The target is the TNase-like domain-containing protein from Pseudohalioglobus lutimaris.

Target sequence: MRRSRKWPSRPGSTYVIRNRCSISKRKQKTAAPRLITPLKVAVLAAVFSIYQYATTGKISWITTVYESVESRVSGYASRPDAGWRKAADAIEDLGATREAVPTRFDITGKVVRVVDGDTLHVFEGEGVQTRIHLYGIDAPETDQPYYNGARDALALMVAGESVGVTVVDTDWTERTVGTVYLDGKSINLEMVRAGHAWWYRKQAQYDRPLQEAERQASLQKLGLWGNADPVPPWDWKRGKR

Starting binder sequence: MLEEELRRFSFEELIRLSRRLGLPIVEEQARYVLRRGDLSRPSAKRLVAERILRNARRKGYSEEEIERIIRER

Structure prediction before any mutation:
Amino acid sequence: MRRSRKWPSRPGSTYVIRNRCSISKRKQKTAAPRLITPLKVAVLAAVFSIYQYATTGKISWITTVYESVESRVSGYASRPDAGWRKAADAIEDLGATREAVPTRFDITGKVVRVVDGDTLHVFEGEGVQTRIHLYGIDAPETDQPYYNGARDALALMVAGESVGVTVVDTDWTERTVGTVYLDGKSINLEMVRAGHAWWYRKQAQYDRPLQEAERQASLQKLGLWGNADPVPPWDWKRGKR
Amino acid sequence: MLEEELRRFSFEELIRLSRRLGLPIVEEQARYVLRRGDLSRPSAKRLVAERILRNARRKGYSEEEIERIIRER
Repeated sequence: MRRSRKWPSRPGSTYVIRNRCSISKRKQKTAAPRLITPLKVAVLAAVFSIYQYATTGKISWITTVYESVESRVSGYASRPDAGWRKAADAIEDLGATREAVPTRFDITGKVVRVVDGDTLHVFEGEGVQTRIHLYGIDAPETDQPYYNGARDALALMVAGESVGVTVVDTDWTERTVGTVYLDGKSINLEMVRAGHAWWYRKQAQYDRPLQEAERQASLQKLGLWGNADPVPPWDWKRGKR
Repeated sequence: MLEEELRRFSFEELIRLSRRLGLPIVEEQARYVLRRGDLSRPSAKRLVAERILRNARRKGYSEEEIERIIRER
């Protein structure tokens, strides 16, 4: 549990057993492509050898293996080297840039207020209203250029809609930090992708989808990136104008 | 397809479409954003069109029904 609750190393055994919807088995995004490259070279060598034996037509089980191997290798063996690299990159992109959509949410409710481009309020019913700060992004400050544009964009996306929130961090004093989902899409990611907020790498250092979304929005000069010298909010706060 | 067709609509046509589809929250938000003018007009139109389609589909409109309403203007 990565919550600000008590650590198990404290001398008391009365720590609450964490009921983690964030399953500790999140290690699915390993760098598997590196292992694939050596295997693919070995497969090509094996196919060459098998192809020589198959031309003799001596063993019927070789035909079954040949068909299985040929279907995998013929796409690689007949393609230029650029094609192989593109296929490897596409596989890595599927694993690295595809955002997993949660099946359950910590908070579900209607967005009743959009405060600015990275803060909103969710009403769960029965008087429960939670202020959500969008995880991993930072929107323009109140006196910063594009503040109203970012706020209006977020409001157009979610105001009055029922959303799901996955809580990443909870400050018991004031702030719930989370990812907001609507219709299977991360609103945090869409804000960055459309150029309405920055990726806040101090908070989300390893979030590849946010990093890539910011890079693409900047290259396409979307939203806030249409201005000549965009200054991130953390620099703006420090007076770097 | 429908997203591309709606991009050709004027902002006023999108507001009218949201009313015809029974989407009063979308209509009010579109009017508000239009009056402020802080969000660029192309960005605002795209977001309003996406919101119209999302909410119409959620209300149970089929793609054919939406397309018919769009054509009739």

All structures and binding effects described here were computed, and none were measured.

## Trial 1: Leu39Ala

After Leu39Ala, predicted affinity was far lower, and the substitution was dropped. The binder's Leu39 had reached from a loop onto Gly149 and Ala153 of a target helix. The variant could not be placed reliably, which suggests that these small target residues need a larger hydrophobic partner to cover them.

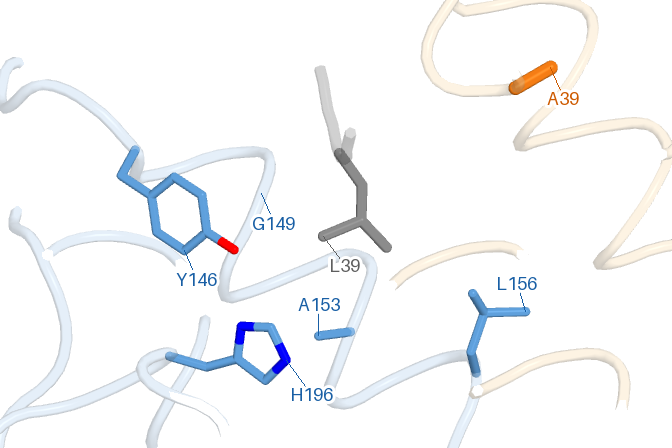
Leu39Ala laid onto the earlier pose near target Gly149 and Ala153, with the old side chain gray, the new one orange and target residues blue. The close-ups each come from a single predicted structure, whose polar contacts are dashed; the text goes by what most predictions agree on, which may be fewer bonds.

## Trial 2: Val33Ala

Val33Ala came out as strongly affinity-reducing in the prediction and was discarded. Val33, in the binder's third helix, had rested against target Asp152 and Leu156. Alanine gave no dependable binding arrangement, probably because losing valine's branches left a gap beside Leu156.

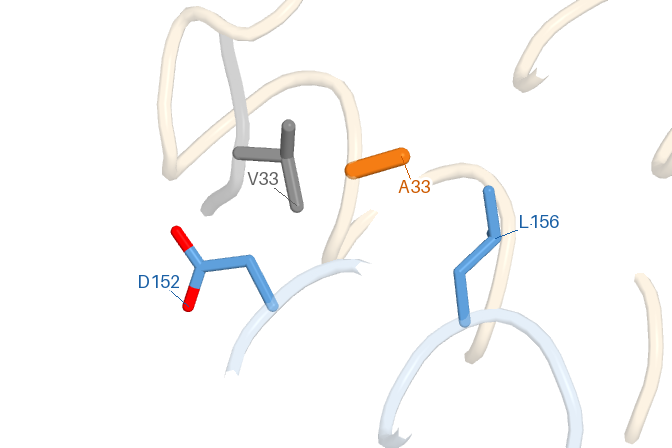
Val33Ala beside target Asp152 and Leu156.

## Trial 3: Arg51Gln

It seemed that Arg51Gln left predicted affinity much lower, so arginine stayed. From the binder's fourth helix, Arg51 had hydrogen-bonded to the target backbone at Ala155, Leu156 and Ala159 and formed a salt bridge with Glu161. The variant's position was uncertain. Shorter, neutral glutamine presumably could not serve both the end of the target helix and the nearby acid.

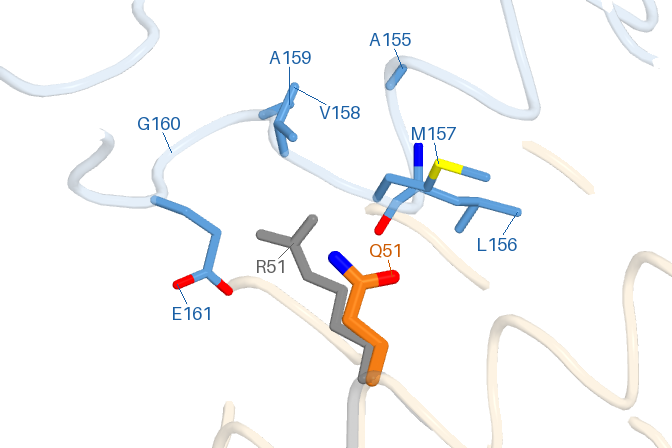
Arg51Gln laid onto the earlier pose near target Ala155, Leu156, Ala159 and Glu161.

## Trial 4: Ile25Phe

Here Ile25Phe raised predicted binding, giving a new best design so far. Ile25, in the binder's third helix, had only grazed target Ala159, whereas phenylalanine settled against it. The added nonpolar contact apparently outweighed a lost hydrogen bond between binder Asn55 and target Glu161.

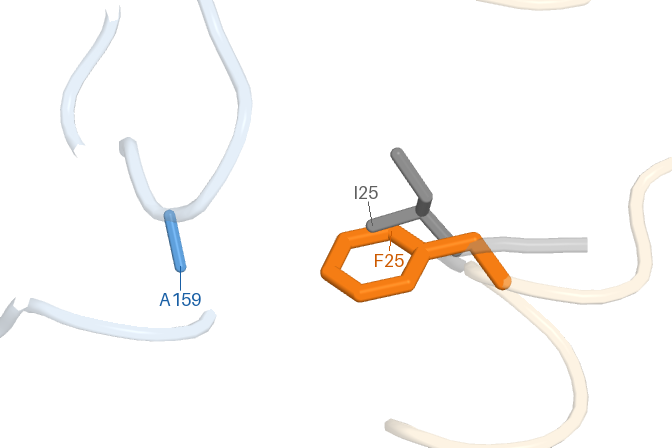
Ile25Phe next to target Ala159.

## Trial 5: Phe25Ile and Arg46Tyr

With Phe25Ile and Arg46Tyr applied, predicted binding went down, so Phe25 and Arg46 stayed. The restored isoleucine lost hold of target Ala159. Arg46, in the binder's fourth helix, had brushed target Ala194 and His196, while tyrosine made no lasting contact. Other contacts were traded, including a new salt bridge from binder Glu50 to target Lys185. The decline fit trial 4, but the tyrosine's share could not be separated.

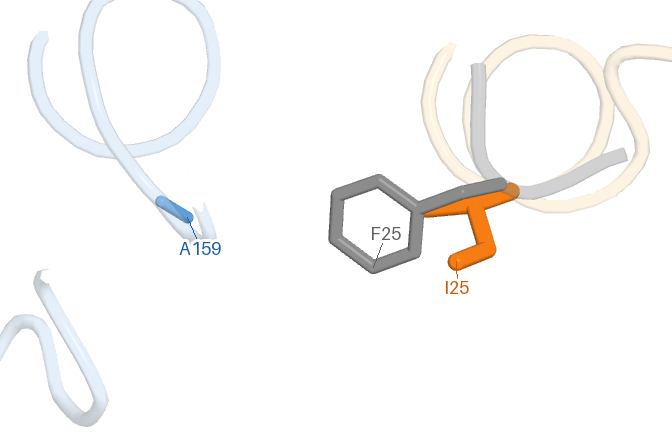
Phe25Ile next to target Ala159.

## Trial 6: Gln29Met and Tyr32Arg

For the Gln29Met and Tyr32Arg variant, the modelled interface bound far better, and both third-helix substitutions were carried forward. Methionine kept glutamine's contact with target Leu156 but gave up its hydrogen bond to the Ala155 backbone. Tyr32 had skimmed target Arg151 and Asp152, and Arg32 found no consistent partner.

Methionine may be a better neighbour for leucine, and binder Asp38 no longer sat close to the like-charged target Asp152. Still, the contacts hardly explained so large a gain, and neither substitution was tested alone.

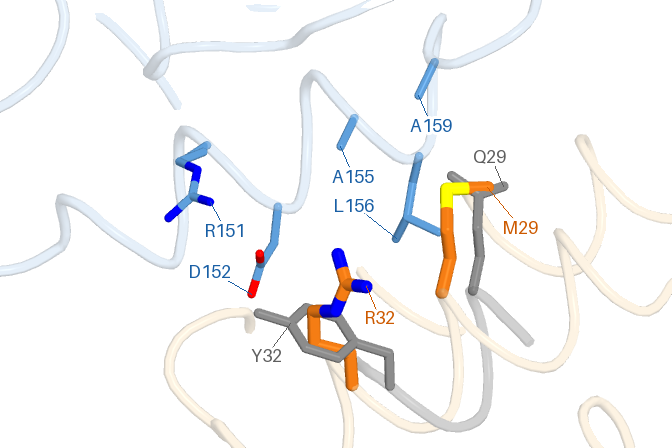
Gln29Met and Tyr32Arg with target Arg151, Asp152, Ala155 and Leu156.

## Trial 7: Ser43Glu

After Ser43Glu, computed affinity was lower, and serine was retained. Ser43, in the binder's fourth helix, had been at the fringe of target His196. Glutamate lay against that histidine and hydrogen-bonded to it, so the contacts did not explain the loss. One possibility is that stripping water from the carboxylate cost more than the bond returned.

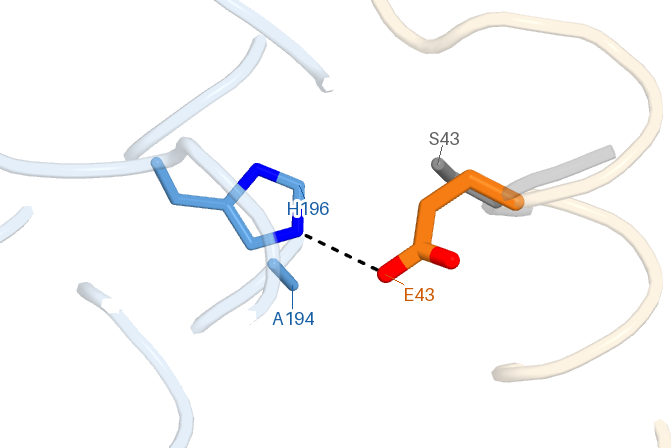
Ser43Glu near target Ala194 and His196.

## Trial 8: Ser40Pro

Ser40Pro was predicted to be affinity-enhancing and joined the best design so far. Ser40, in the binder's loop, had lacked a regular partner, while proline lay against target Tyr146. Proline rings pair well with aromatics, and this one may also have stiffened the loop holding Leu39. The gain came even though binder Asp38 was again near target Asp152.

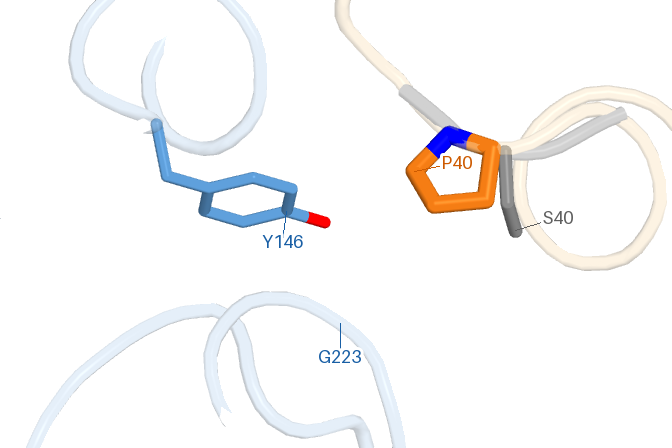
Ser40Pro near target Tyr146 and Gly223.

## Trial 9: Arg36His and Arg58His

It seemed that Arg36His with Arg58His left predicted affinity about where it was, and neither was adopted. In the binder's third helix, His36 still touched target Asn148 and Asp152. It replaced the Asp152 salt bridge with a hydrogen bond and removed a like charge from beside target Arg151. In the fourth helix, His58 lost arginine's salt bridge to target Glu161.

The binder shifted, and its Asn55 regained a hydrogen bond to Glu161. Gains and losses may have cancelled.

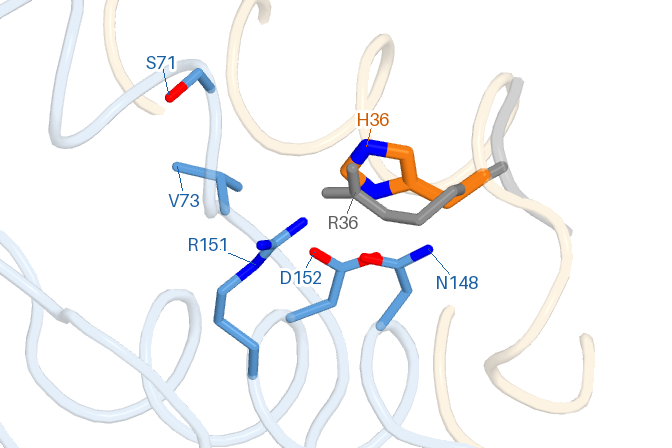
Arg36His near target Asn148, Arg151 and Asp152, with the old binder laid onto the new pose.

## Trial 10: Leu47Ser

Here Leu47Ser lowered predicted binding sharply and was rejected. Leu47, in the binder's fourth helix, had covered target Ala153, Leu156 and Met157. No trustworthy complex emerged with serine, which was probably too small and polar for this greasy patch.

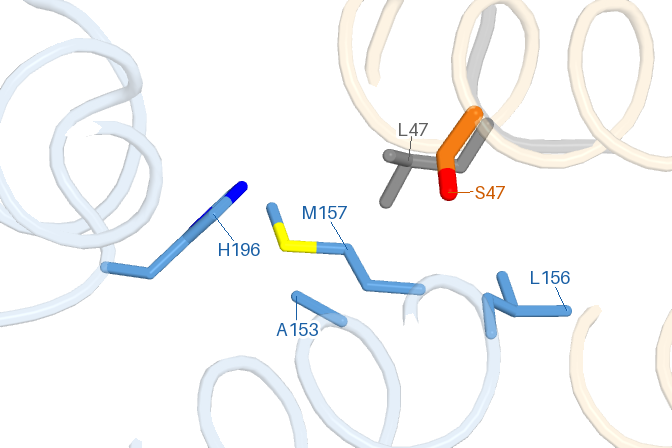
Leu47Ser laid onto the earlier pose near target Ala153, Leu156 and Met157.

## Trial 11: Leu47His and Glu50Ser

With Leu47His and Glu50Ser applied, expected binding fell steeply, and both were set aside. The variant could not be positioned with confidence. Binder Glu50 had held no stable target contact, so the likelier cause was polar histidine replacing leucine against target Ala153, Leu156 and Met157, though this trial did not isolate it.

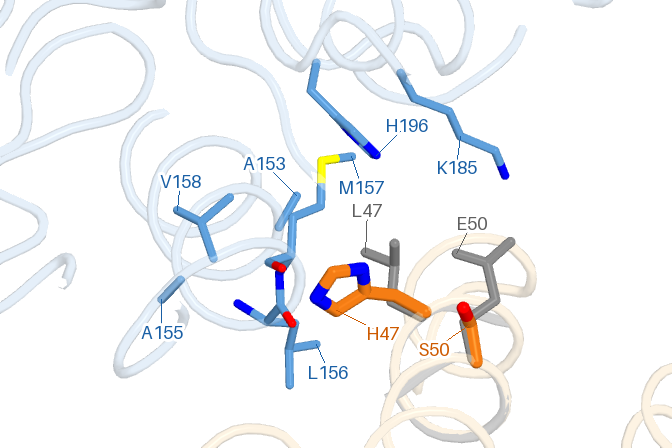
Leu47His and Glu50Ser laid onto the earlier pose near target Ala153, Leu156, Met157 and Lys185.

## Trial 12: Arg51Asn

For the Arg51Asn variant, the interface was predicted to bind far worse, so it was not kept. Asparagine preserved the hydrogen bond to the target's Leu156 backbone but lost the one to Ala159 and all contact with Glu161. As with glutamine, a neutral amide seemed to lack the necessary reach and charge.

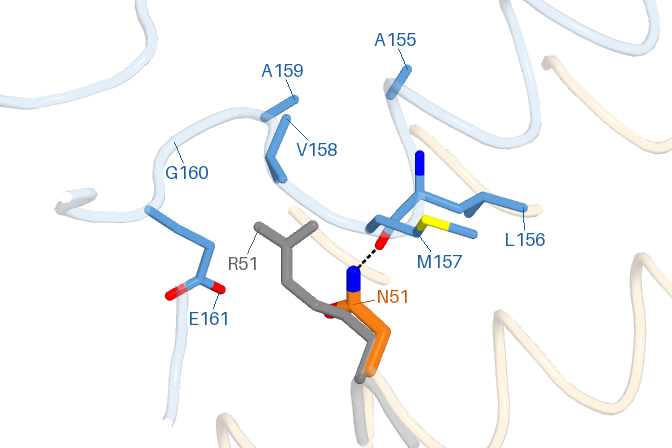
Arg51Asn with target Leu156, Ala159 and Glu161.

## Trial 13: Asp38Tyr and Glu50Asp

After Asp38Tyr and Glu50Asp, predicted affinity was much lower, and neither went forward. In the binder's loop, Tyr38 removed the like-charge pairing with target Asp152 and still touched Asn148, but lost aspartate's hydrogen bond to it. The binder moved, and its Arg36 also left Asn148.

Position 50 had no persistent target contact with either acid. Disruption around Asn148 was therefore a plausible cause, although aspartate could also have weakened the binder's fourth helix.

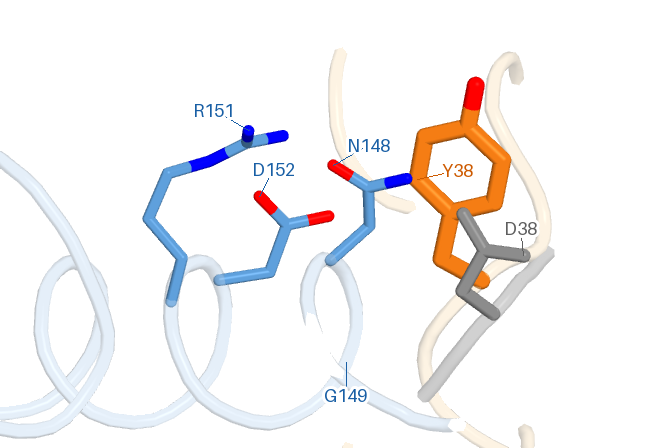
Asp38Tyr near target Asn148 and Asp152.

## Trial 14: Val48Ala and Arg51Ala

Val48Ala with Arg51Ala was computed to be strongly affinity-reducing, and the pair was discarded. In the binder's fourth helix, Ala48 lost valine's contact with target Leu156. Ala51 only grazed that leucine, giving up the backbone hydrogen bonds and the Glu161 salt bridge. New contacts from binder Phe25, Arg54 and Asn55 evidently did not compensate. Other replacements of Arg51 alone had been very costly, so the importance of Val48 remained uncertain.

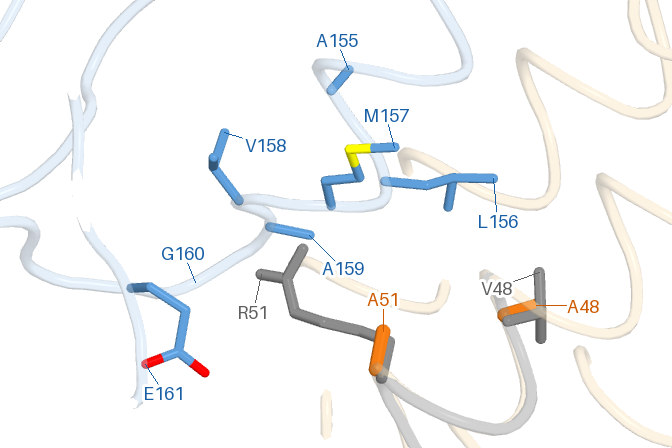
Val48Ala and Arg51Ala with target Leu156, Ala159 and Glu161.

## Trial 15: Ala44Phe

It seemed that Ala44Phe left modelled affinity far lower, so alanine remained. Ala44, in the binder's fourth helix, had only just reached target Leu156. Phenylalanine spread over Gly149, Asp152, Ala153, Leu156 and His196, but binder Val33 lost Leu156 and binder Asp38 lost Asn148. The ring probably acted as a wedge, displacing established contacts.

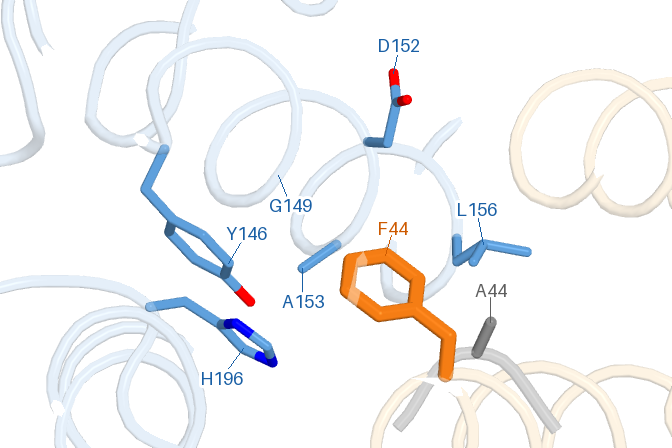
Ala44Phe among target Gly149, Asp152, Ala153, Leu156 and His196.

## Trial 16: Leu47Lys

Here Leu47Lys cut predicted binding heavily and was dropped. The variant had no well-defined placement on the target. Lysine has a long hydrocarbon stem, but its charged tip presumably suited target Ala153, Leu156 and Met157 poorly, in line with the other polar replacements.

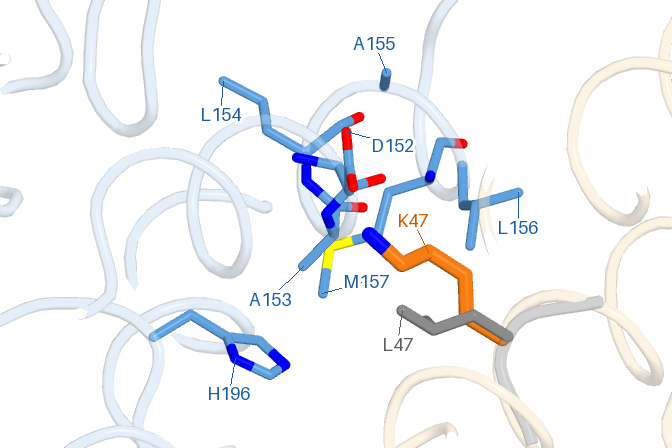
Leu47Lys laid onto the earlier pose near target Ala153, Leu156 and Met157.

## The final design and what the target wants

The best design overall came from trial 8 and carried Ile25Phe, Gln29Met, Tyr32Arg and Ser40Pro. It was predicted to bind far better than the starting binder, with a confidently modelled interface.

Final binder sequence: MLEEELRRFSFEELIRLSRRLGLPFVEEMARRVLRRGDLPRPSAKRLVAERILRNARRKGYSEEEIERIIRER

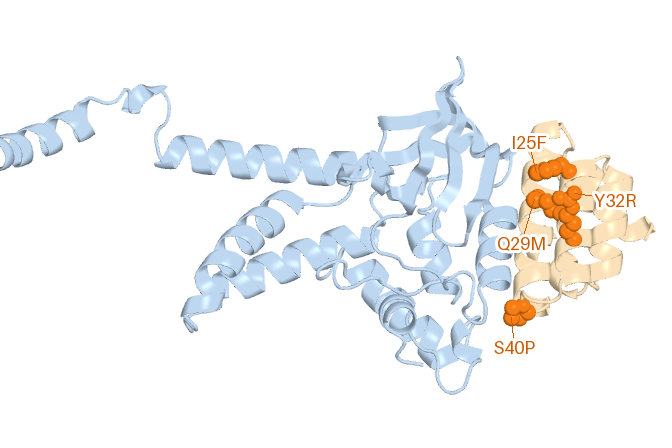
The final complex, with the target pale blue, the binder pale orange and side chains that differ from the start as orange spheres.

The predictions favored hydrophobic cover along the target helix from Gly149 to Met157. Binder Val33, Leu39 and Leu47 carried this, with Met29 and Val48 also against target Leu156. At the end of that helix, they favored the long, positive Arg51, which linked target backbone carbonyls to Glu161.

Around this core, the predictions favored nonpolar rings, with binder Phe25 on target Ala159 and Pro40 on target Tyr146. Met29 and Arg32 were supported only as a pair. A hydrogen bond from binder position 38 to target Asn148 looked worth keeping, whereas Arg36 and Arg58 could be exchanged together for histidines with little predicted effect.

On the binder, the predictions argued against shrinking positions 33 or 39 to alanine, making 47 polar or charged, and putting a shorter, neutral residue at 51. They also disfavored glutamate at 43 and a bulky ring at 44, even though both made new contacts with the target.